A phenylalanine set between prolines in a surface loop is the landmark of this site on a bacterial phosphoribosylglycinamide formyltransferase. The binder is a nanobody, numbered sequentially along its chain. All structures and outcomes here are computed, with no experimental check.

Target: MVNLAVFASGNGSNFEALVDGAKAYQVKCLIVDQKDAYAIDRARKLNIPFYFIDRDQFQSRKDYESAILEILCHHQIEWIALAGYMRMIGQTLMKAYPNKIINIHPSLLPAFPGKHAIQDAYQSQVKKTGVTIFIIDEGIDTGKIISQRSIEIKENIKIEDLEKEIHQIEHELFSQTLNDLIGGKK

Starting nanobody: QVQLQESGGGLVQAGGSLRLSCAASGRISSSFVMGWFRQAPGTEREFVAAIVWGSGSAYYADSVKGRFTISIDKAKNTVYLQMNSLKPEDTAVYYCAAVDLDDDDAAQPYWGQGTQVTVSS

Here is the predicted structure of the unmutated complex.
């Protein structure tokens, strides 16, 4: 059983989906960078340890990530999943977890790589968008793509409904991809 | 298969203008999104601008809005990046990229080799 840590900044719906879909891994802890993140409430309900680490208490990203790394070492973490985590990952964590930090993005990367990916695709009148799962490397949004799933943008769809469809794909695909990657399925 | 070739890079003084071109070989369908990324030494690759081939809809990074314009010439299979009011911070290797939104097997976009833009102060 492989130990996974999940990082989140907000709602944490992908964090909960990763817990619910776990087969080849076990979610050992949640790391949050926002005191009021709803993901904390999810962790309490799921009986999963969580840690709020305040970036503002540290002079450097290195010191901030070193504090996180101590927690990850305590839980013997082997993989990190970024599930709505809004901070850039620096060299301290990348060097400690080479090719072991996986992220999710609600577009068919490299298309629509920004924070408003769903809105941008919707407004650009493309016929398809999707979800990309990738390994964080030296560059954000240029990491190794592990899996993608596309979805058609139906004519006259409301953006709220498109968001719901994309979030459901995220919830299914993230845990499926991690189970396959960790379990050795190709 | 699509191959991308950038051109038009070079040295320019701050406040100047430069136009990058990205010529694509092969058929570019309406589902393609084509655009530009850039990377300065010691930094991560950064999104610049992109355009949807079919609709002509363009989107930009905040750092270049109002200064850069992306456009297409479908007859020449070419994407252009018009860069105005250039700053030293725009110095980077600029890469053309393309992805076909209809291709479920293409987890891998097409990339050009890059063209150097240097903005002197």
């Amino acid at each position: 059983m492989v130990n996974l840590a999940v990082f989140a900044s907000g709602n944490g719906s992908n964090f909960e989906a990763l817990v619910d879909g776990a087969k080849a891994y076990q979610v050992k802890c949640l790391i949050v960078d926002q005191k009021d993140a709803y993901a904390i409430d999810r962790a309490r309900k799921l009986n999963i340890p969580f840690y709020f680490i305040d970036r503002d208490q540290f002079q450097s990203r290195k010191d901030y990530e070193s504090a996180i790394l101590e927690i990850l070492c305590h839980h013997q973490i082997e993989w990190i999943a970024l599930a709505g985590y809004m901070r850039m990952i620096g060299q301290t964590l990348m060097k400690a977890y080479p090719n072991k930090i996986i992220n999710i993005h609600p577009s068919l990367l490299p298309a629509f790589p920004g924070k408003h990916a769903i809105q941008d695709a919707y407004q650009s009148q493309v016929k398809k968008t999707g979800v990309t799962i990738f390994i964080i490397d030296e560059g954000i949004d240029t990491g190794k793509i592990i899996s993608q799933r596309s979805i058609e943008i139906k004519e006259n769809i409301k953006i709220e409904d498109l968001e719901k469809e994309i979030h459901q794909i995220e919830h299914e695909l993230f845990s499926q991809t991690l189970n396959d990657l960790i379990g050795g399925k190709k | 298969q699509v191959q991308l070739q950038e051109s038009g890079g070079g040295l320019v003084q701050a406040g100047g203008s430069l136009r990058l071109s990205c010529a694509a070989s092969g058929r570019i369908s309406s589902s393609f999104v084509m655009g530009w990324f850039r990377q300065a030494p010691g930094t991560e690759r950064e999104f610049v601008a992109a355009i949807v081939w079919g609709s002509g809809s363009a989107y930009y990074a905040d750092s270049v809005k109002g200064r850069f314009t992306i456009s297409i010439d479908k007859a020449k299979n070419t994407v252009y990046l018009q860069m105005n009011s250039l700053k030293p911070e725009d110095t980077a290797v600029y890469y053309c990229a393309a992805v076909d939104l209809d291709d479920d097997d293409a987890a891998q976009p097409y990339w050009g080799q890059g063209t150097q833009v240097t903005v002197s102060s």

That phenylalanine is the target's Phe112. At the start, binder Tyr59 lies against it, while the nanobody's framework touches the neighbouring Pro110 and Pro113. CDR2 also reaches a helix at target Ser124, and CDR3 spans target Leu108, Val126, Lys128 and Ile145. Each step makes substitutions in the current lead, meaning the best design so far.

## Step 1: S55G, D102L, D104Y

With S55G, D102L and D104Y, predicted binding is sharply weakened. Binder Ser55 had hydrogen-bonded to the backbone of target Ser124, Asp102 had a salt bridge to target Lys128, and Asp104 grazed Lys128 and Ser150. The variant cannot be placed reliably. Removing a hydroxyl and the negative charges near a lysine is plausibly costly, but their effects can't be separated.

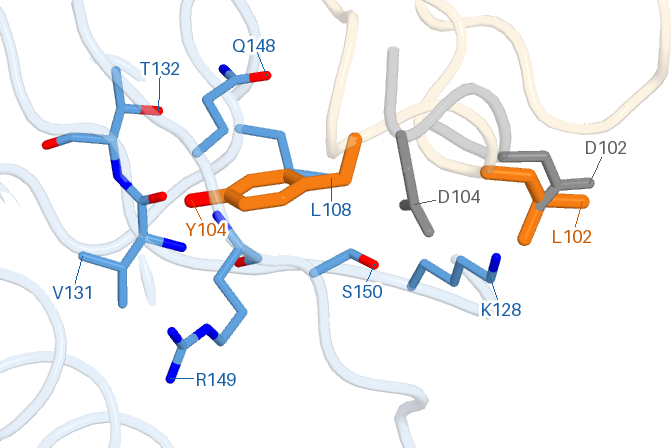
D104Y and D102L near target Lys128 and Ser150, overlaid on the earlier pose, with old side chains gray, new ones orange and target residues blue. These views use one predicted model apiece and draw its polar contacts as dashes; the discussion ignores those that don't recur across predictions.

## Step 2: V33L, S55N, D102E

V33L, S55N and D102E render the binder much less potent in the prediction. Val33 in CDR1 had rested on target Ala111, and leucine needs more room. Asn55 can still donate a hydrogen bond and Glu102 keeps its charge, but both reach farther than before. No dependable pose emerges to show which change matters.

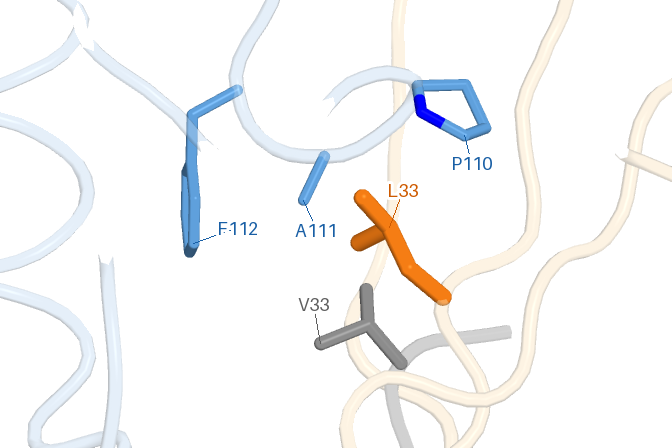
V33L beside target Pro110, Ala111 and Phe112.

## Step 3: A106P, A107G, P109A

For A106P, A107G and P109A, the computed verdict is a greatly improved binder. In CDR3, Ala106 only brushed target Gln148, whereas Pro106 sits against target Leu108. Position 107 trades alanine's contact with target Ile145 for a glycine backbone hydrogen bond to Gln148. Ala109 keeps the contact with target Pro110.

Proline restricts the backbone and glycine frees it, so the combination may let the loop settle into a better shape. The credit is shared, and all three substitutions enter the current lead.

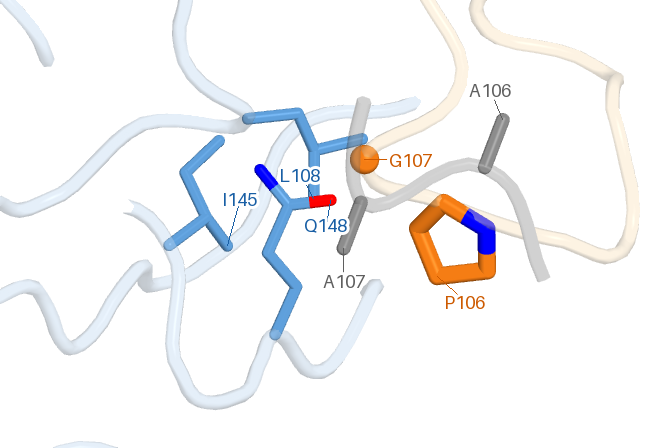
A107G and A106P with target Leu108, Ile145 and Gln148.

## Step 4: D105N

If D105N is applied, binding is expected to go up. Binder Asp105 had no persistent contact, and Asn105 just reaches target Gln148. So light a touch hardly explains the gain, though shedding a charge from an aspartate-rich loop may help. Asn105 is carried forward.

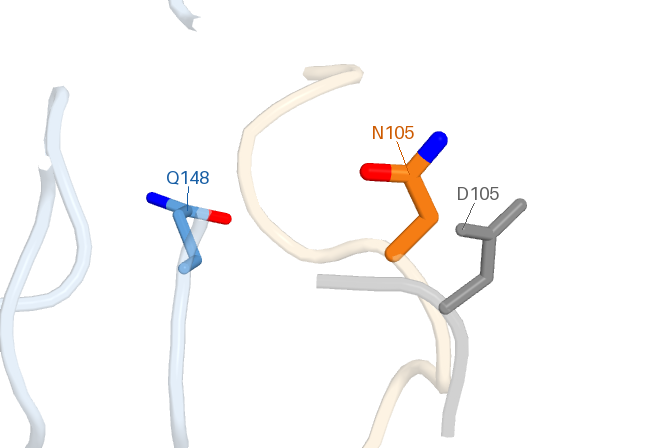
D105N near target Gln148.

## Step 5: Y59L

Judged against the current lead, Y59L confers essentially no change in predicted binding. Binder Tyr59 both lay against target Phe112 and hydrogen-bonded to its backbone. Leucine loses that bond, but keeps the nonpolar contact and adds one with target Asp120. A sizeable hydrophobic side chain apparently suffices. The current lead keeps tyrosine.

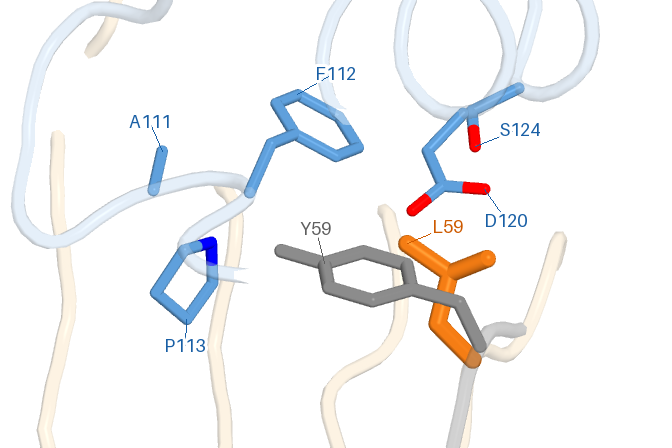
Y59L with target Phe112, Pro113 and Asp120.

## Step 6: L101M, P106D, G107L

With L101M, P106D and G107L, modelled binding is greatly weakened. Binder Leu101 had nestled against target Leu108 and Val126, Pro106 against Leu108, and Gly107 had bonded to Gln148. Methionine alters the first fit, aspartate brings charge to a nonpolar contact, and leucine restricts the former glycine backbone. With the pose now uncertain, any could be responsible.

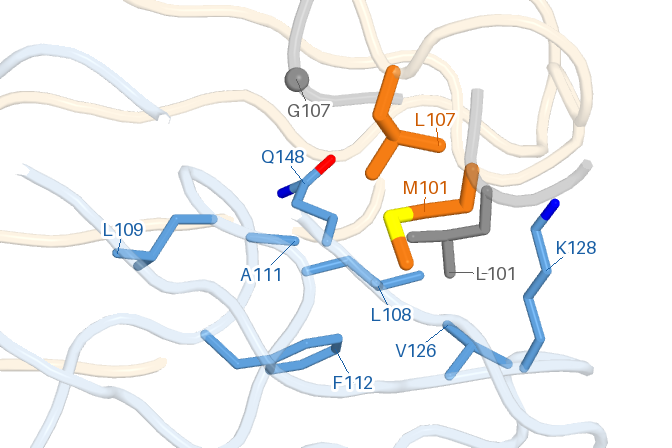
L101M and G107L near target Leu108, Val126 and Gln148.

## Step 7: V33L, S57D, D102V

V33L, S57D and D102V are predicted to render the binder far less potent. In the current lead, Val33 contacts target Phe112, Ser57 touches and hydrogen-bonds to target Ser124, and Asp102 now only skims Lys128. The variant has no trustworthy placement. Given that faint lysine contact, crowding at 33 or new charge at 57 may matter more, but neither is isolated.

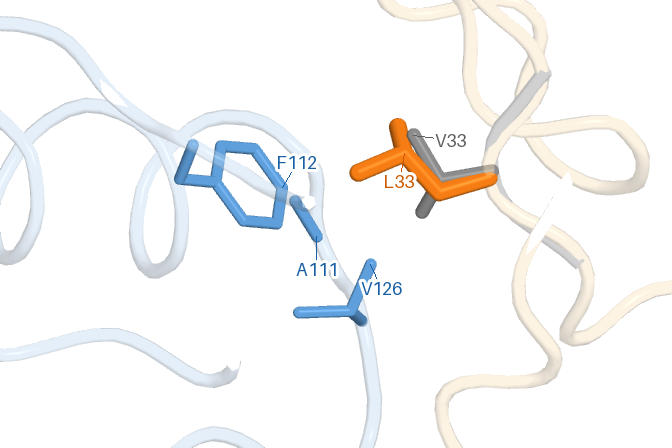
V33L by target Ala111, Phe112 and Val126, overlaid on the earlier pose.

## Step 8: V33L, S57E, Y59R

For V33L, S57E and Y59R, the predicted verdict is a badly impaired binder. Val33 and Tyr59 both lay on target Phe112, with Ser57 bonded to Ser124. The replacements add bulk and charge around that ring, and no convincing complex results. V33L has featured in three steep declines, always with other substitutions, so it remains only a suspect.

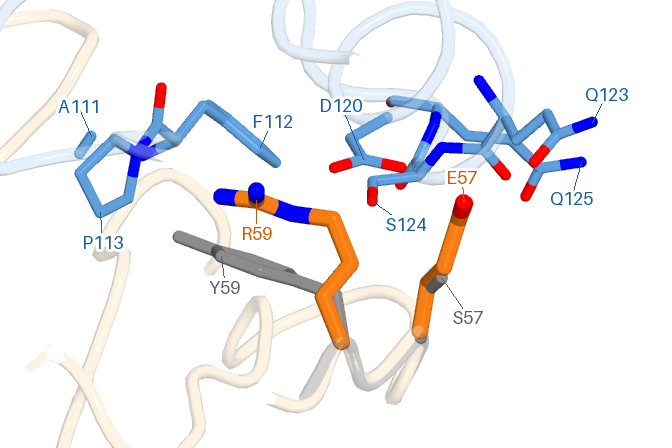
Y59R and S57E near target Phe112, Asp120 and Ser124, overlaid on the earlier pose.

## Step 9: L101Y

If L101Y is applied, computed binding goes down steeply. Binder Leu101 had fitted against target Leu108 and Val126, and with tyrosine the binding position becomes uncertain. This substitution stands alone, so the loss belongs to it. A long, rigid ring with a polar tip probably fits this aliphatic patch poorly.

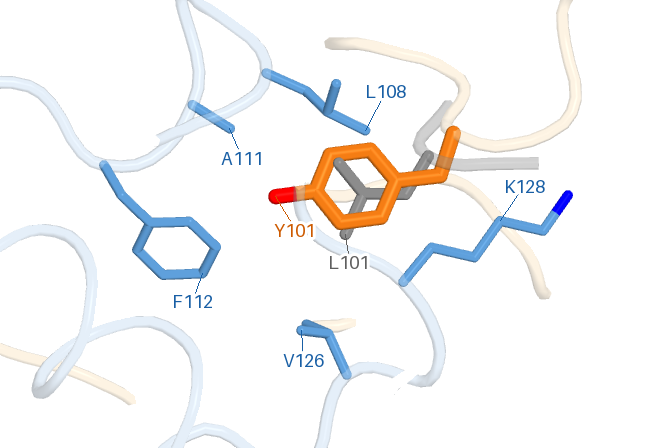
L101Y among target Leu108, Phe112 and Val126.

## Step 10: Y59S

Judged against the current lead, Y59S confers diminished predicted binding. Tyrosine's packing and hydrogen bond at target Phe112 disappear, and serine makes no lasting contact. Binder Ser57 also loses its bond to target Ser124, while framework Gln39 gains a contact with target Ile140, suggesting a shifted nanobody. A hydroxyl on so short a side chain seems no substitute for bulk.

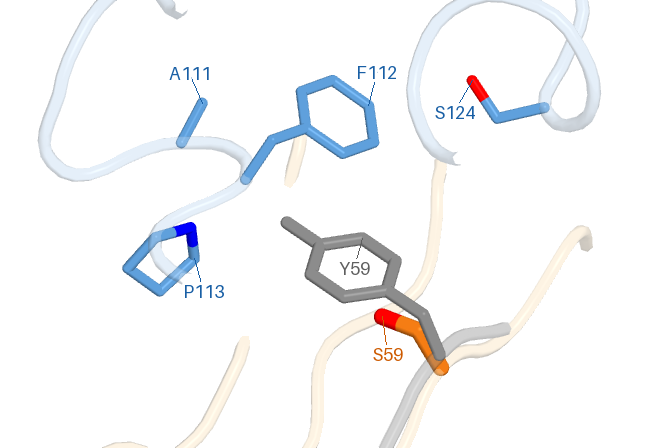
Y59S near target Phe112, Pro113 and Ser124.

## Step 11: Y59A

With Y59A, predicted binding is severely weakened. Alanine gives up the Phe112 contacts and scarcely reaches target Asp120, and binder Ser57 again loses its bond to Ser124. New contacts, from binder Val33 to target Ala111 and binder Gln39 to the backbone of target Gly139, don't compensate. Taken with leucine and serine, this suggests position 59 needs to reach and cover Phe112. The contacts don't explain why alanine fares worse than serine.

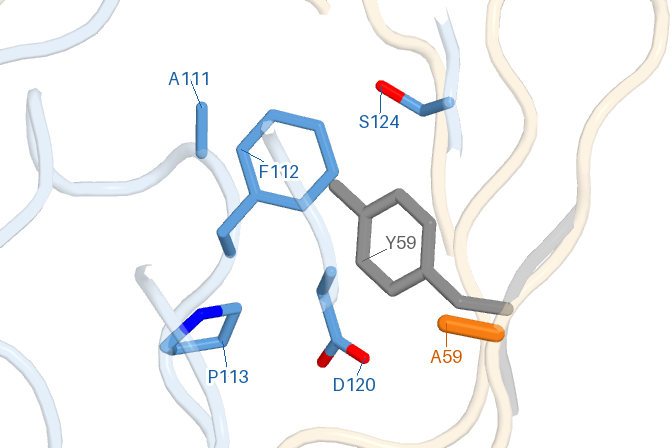
Y59A with target Phe112, Asp120 and Ser124.

## Step 12: S57A, V99I, L101V

S57A, V99I and L101V render the binder much less potent, as modelled. Ala57 cannot make serine's side-chain bond to target Ser124. Ile99 adds bulk where valine met target Pro110 and Ala111, and Val101 has less reach toward Leu108 and Val126. No pose is well supported, so the cause stays open, but staying hydrophobic in CDR3 doesn't protect this combination.

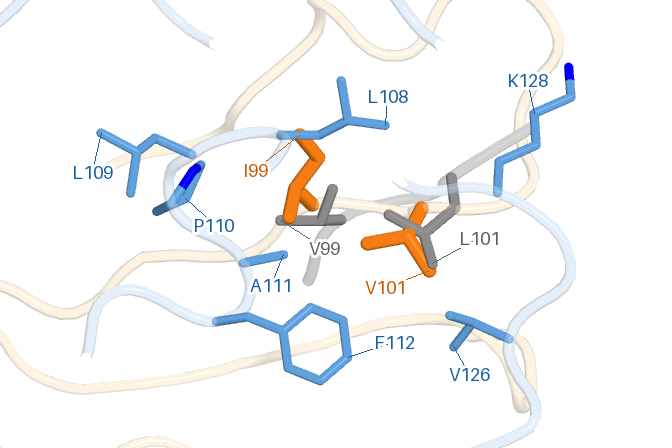
L101V and V99I with target Leu108, Pro110, Ala111 and Val126.

## Step 13: S55T, L101Q, G107R

For S55T, L101Q and G107R, the computed verdict is a heavily impaired binder. Threonine adds a branch where Ser55 bonded to target Ser124, glutamine brings polarity to the Leu108 and Val126 patch, and arginine replaces the glycine that bonded to Gln148. The complex can't be modelled with confidence. That fits a preference for leucine at 101, without isolating it.

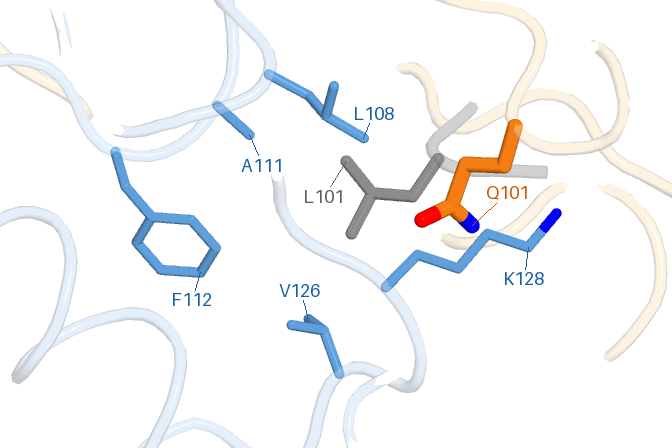
L101Q near target Leu108, Phe112 and Val126.

## Step 14: S55N, S57Y, D103S

If S55N, S57Y and D103S are applied, binding is predicted to go up. Binder Asn55 preserves serine's bond to the backbone of target Ser124. Tyr57 still touches Ser124, but now hydrogen-bonds to target Gln123 and lies against it too. Position 103 makes no steady contact before or after.

Tyrosine's broader coverage of the helix is a plausible explanation, although the substitutions aren't tested separately. S55N also appeared in step 2, a reminder that a poor combination doesn't condemn each member. All three join the current lead.

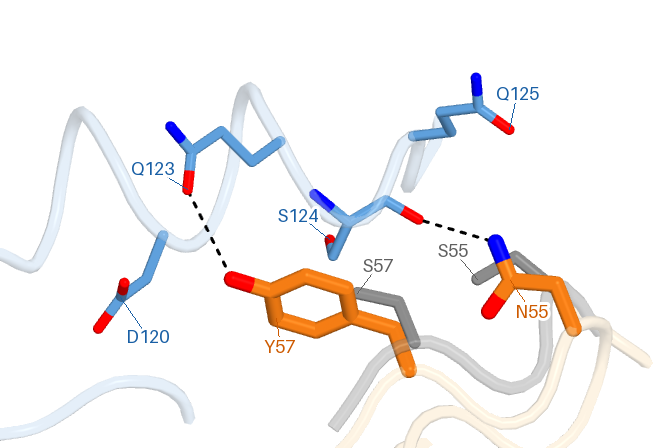
S57Y and S55N beside target Gln123 and Ser124.

## Step 15: P106I

Judged against the current lead, P106I confers diminished binding in the prediction. Binder Pro106 sat on target Leu108, whereas isoleucine lies against Ser147 and Gln148 instead. Losing the nonpolar partner, proline's backbone restraint, or both could account for the decline. Proline stays.

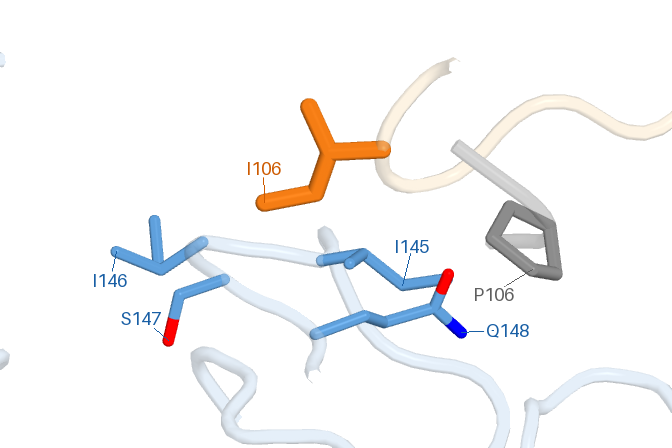
P106I near target Ile145, Ser147 and Gln148, with the old binder overlaid on the new pose.

## The resulting design

The best design overall comes from step 14 and carries S55N, S57Y, D103S, D105N, A106P, A107G and P109A. Its modelled interface is confident, and it is predicted to bind far better than the starting nanobody.

Final nanobody: QVQLQESGGGLVQAGGSLRLSCAASGRISSSFVMGWFRQAPGTEREFVAAIVWGNGYAYYADSVKGRFTISIDKAKNTVYLQMNSLKPEDTAVYYCAAVDLDSDNPGQAYWGQGTQVTVSS

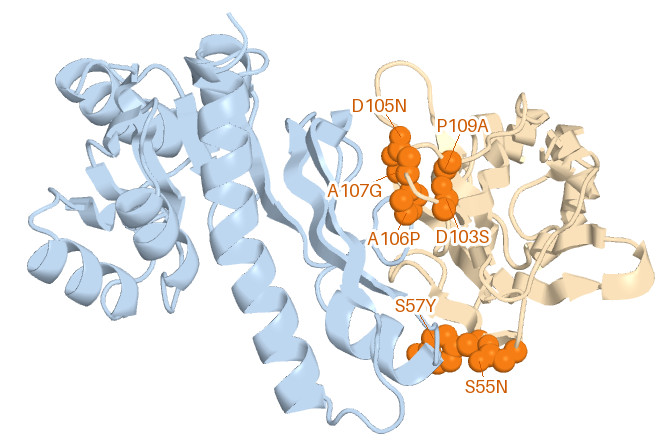
The whole final complex, with the target pale blue, the binder pale orange and side chains that differ from the start as orange spheres.

## What this target wants

The predictions favor nonpolar coverage of the target's Leu108 to Pro113 loop. Binder position 59 needs a substantial side chain against Phe112, either tyrosine or leucine. Leucine at 101 suits Leu108 and Val126, and proline beats isoleucine at 106. Binder Phe37, Val99, Ala109 and Trp111 surround target Pro110, with Phe47 on Pro113 and Val52 on Val126, though none is tested alone.

Around that core, the favored design makes neutral hydrogen bonds: binder Asn55 to the backbone of target Ser124, Tyr57 to Gln123, and the Gly107 backbone to Gln148. Asparagine is also preferred over aspartate at 105. Binder Glu44 sits near the like-charged target Asp137, a possible weakness that remains untested.

The predictions argue most directly against small residues at 59 and tyrosine at 101. Leucine at 33, acidic residues at 57, replacements for Asp102 and bulky residues at 107 also deserve caution, but appear only in combinations that fare badly.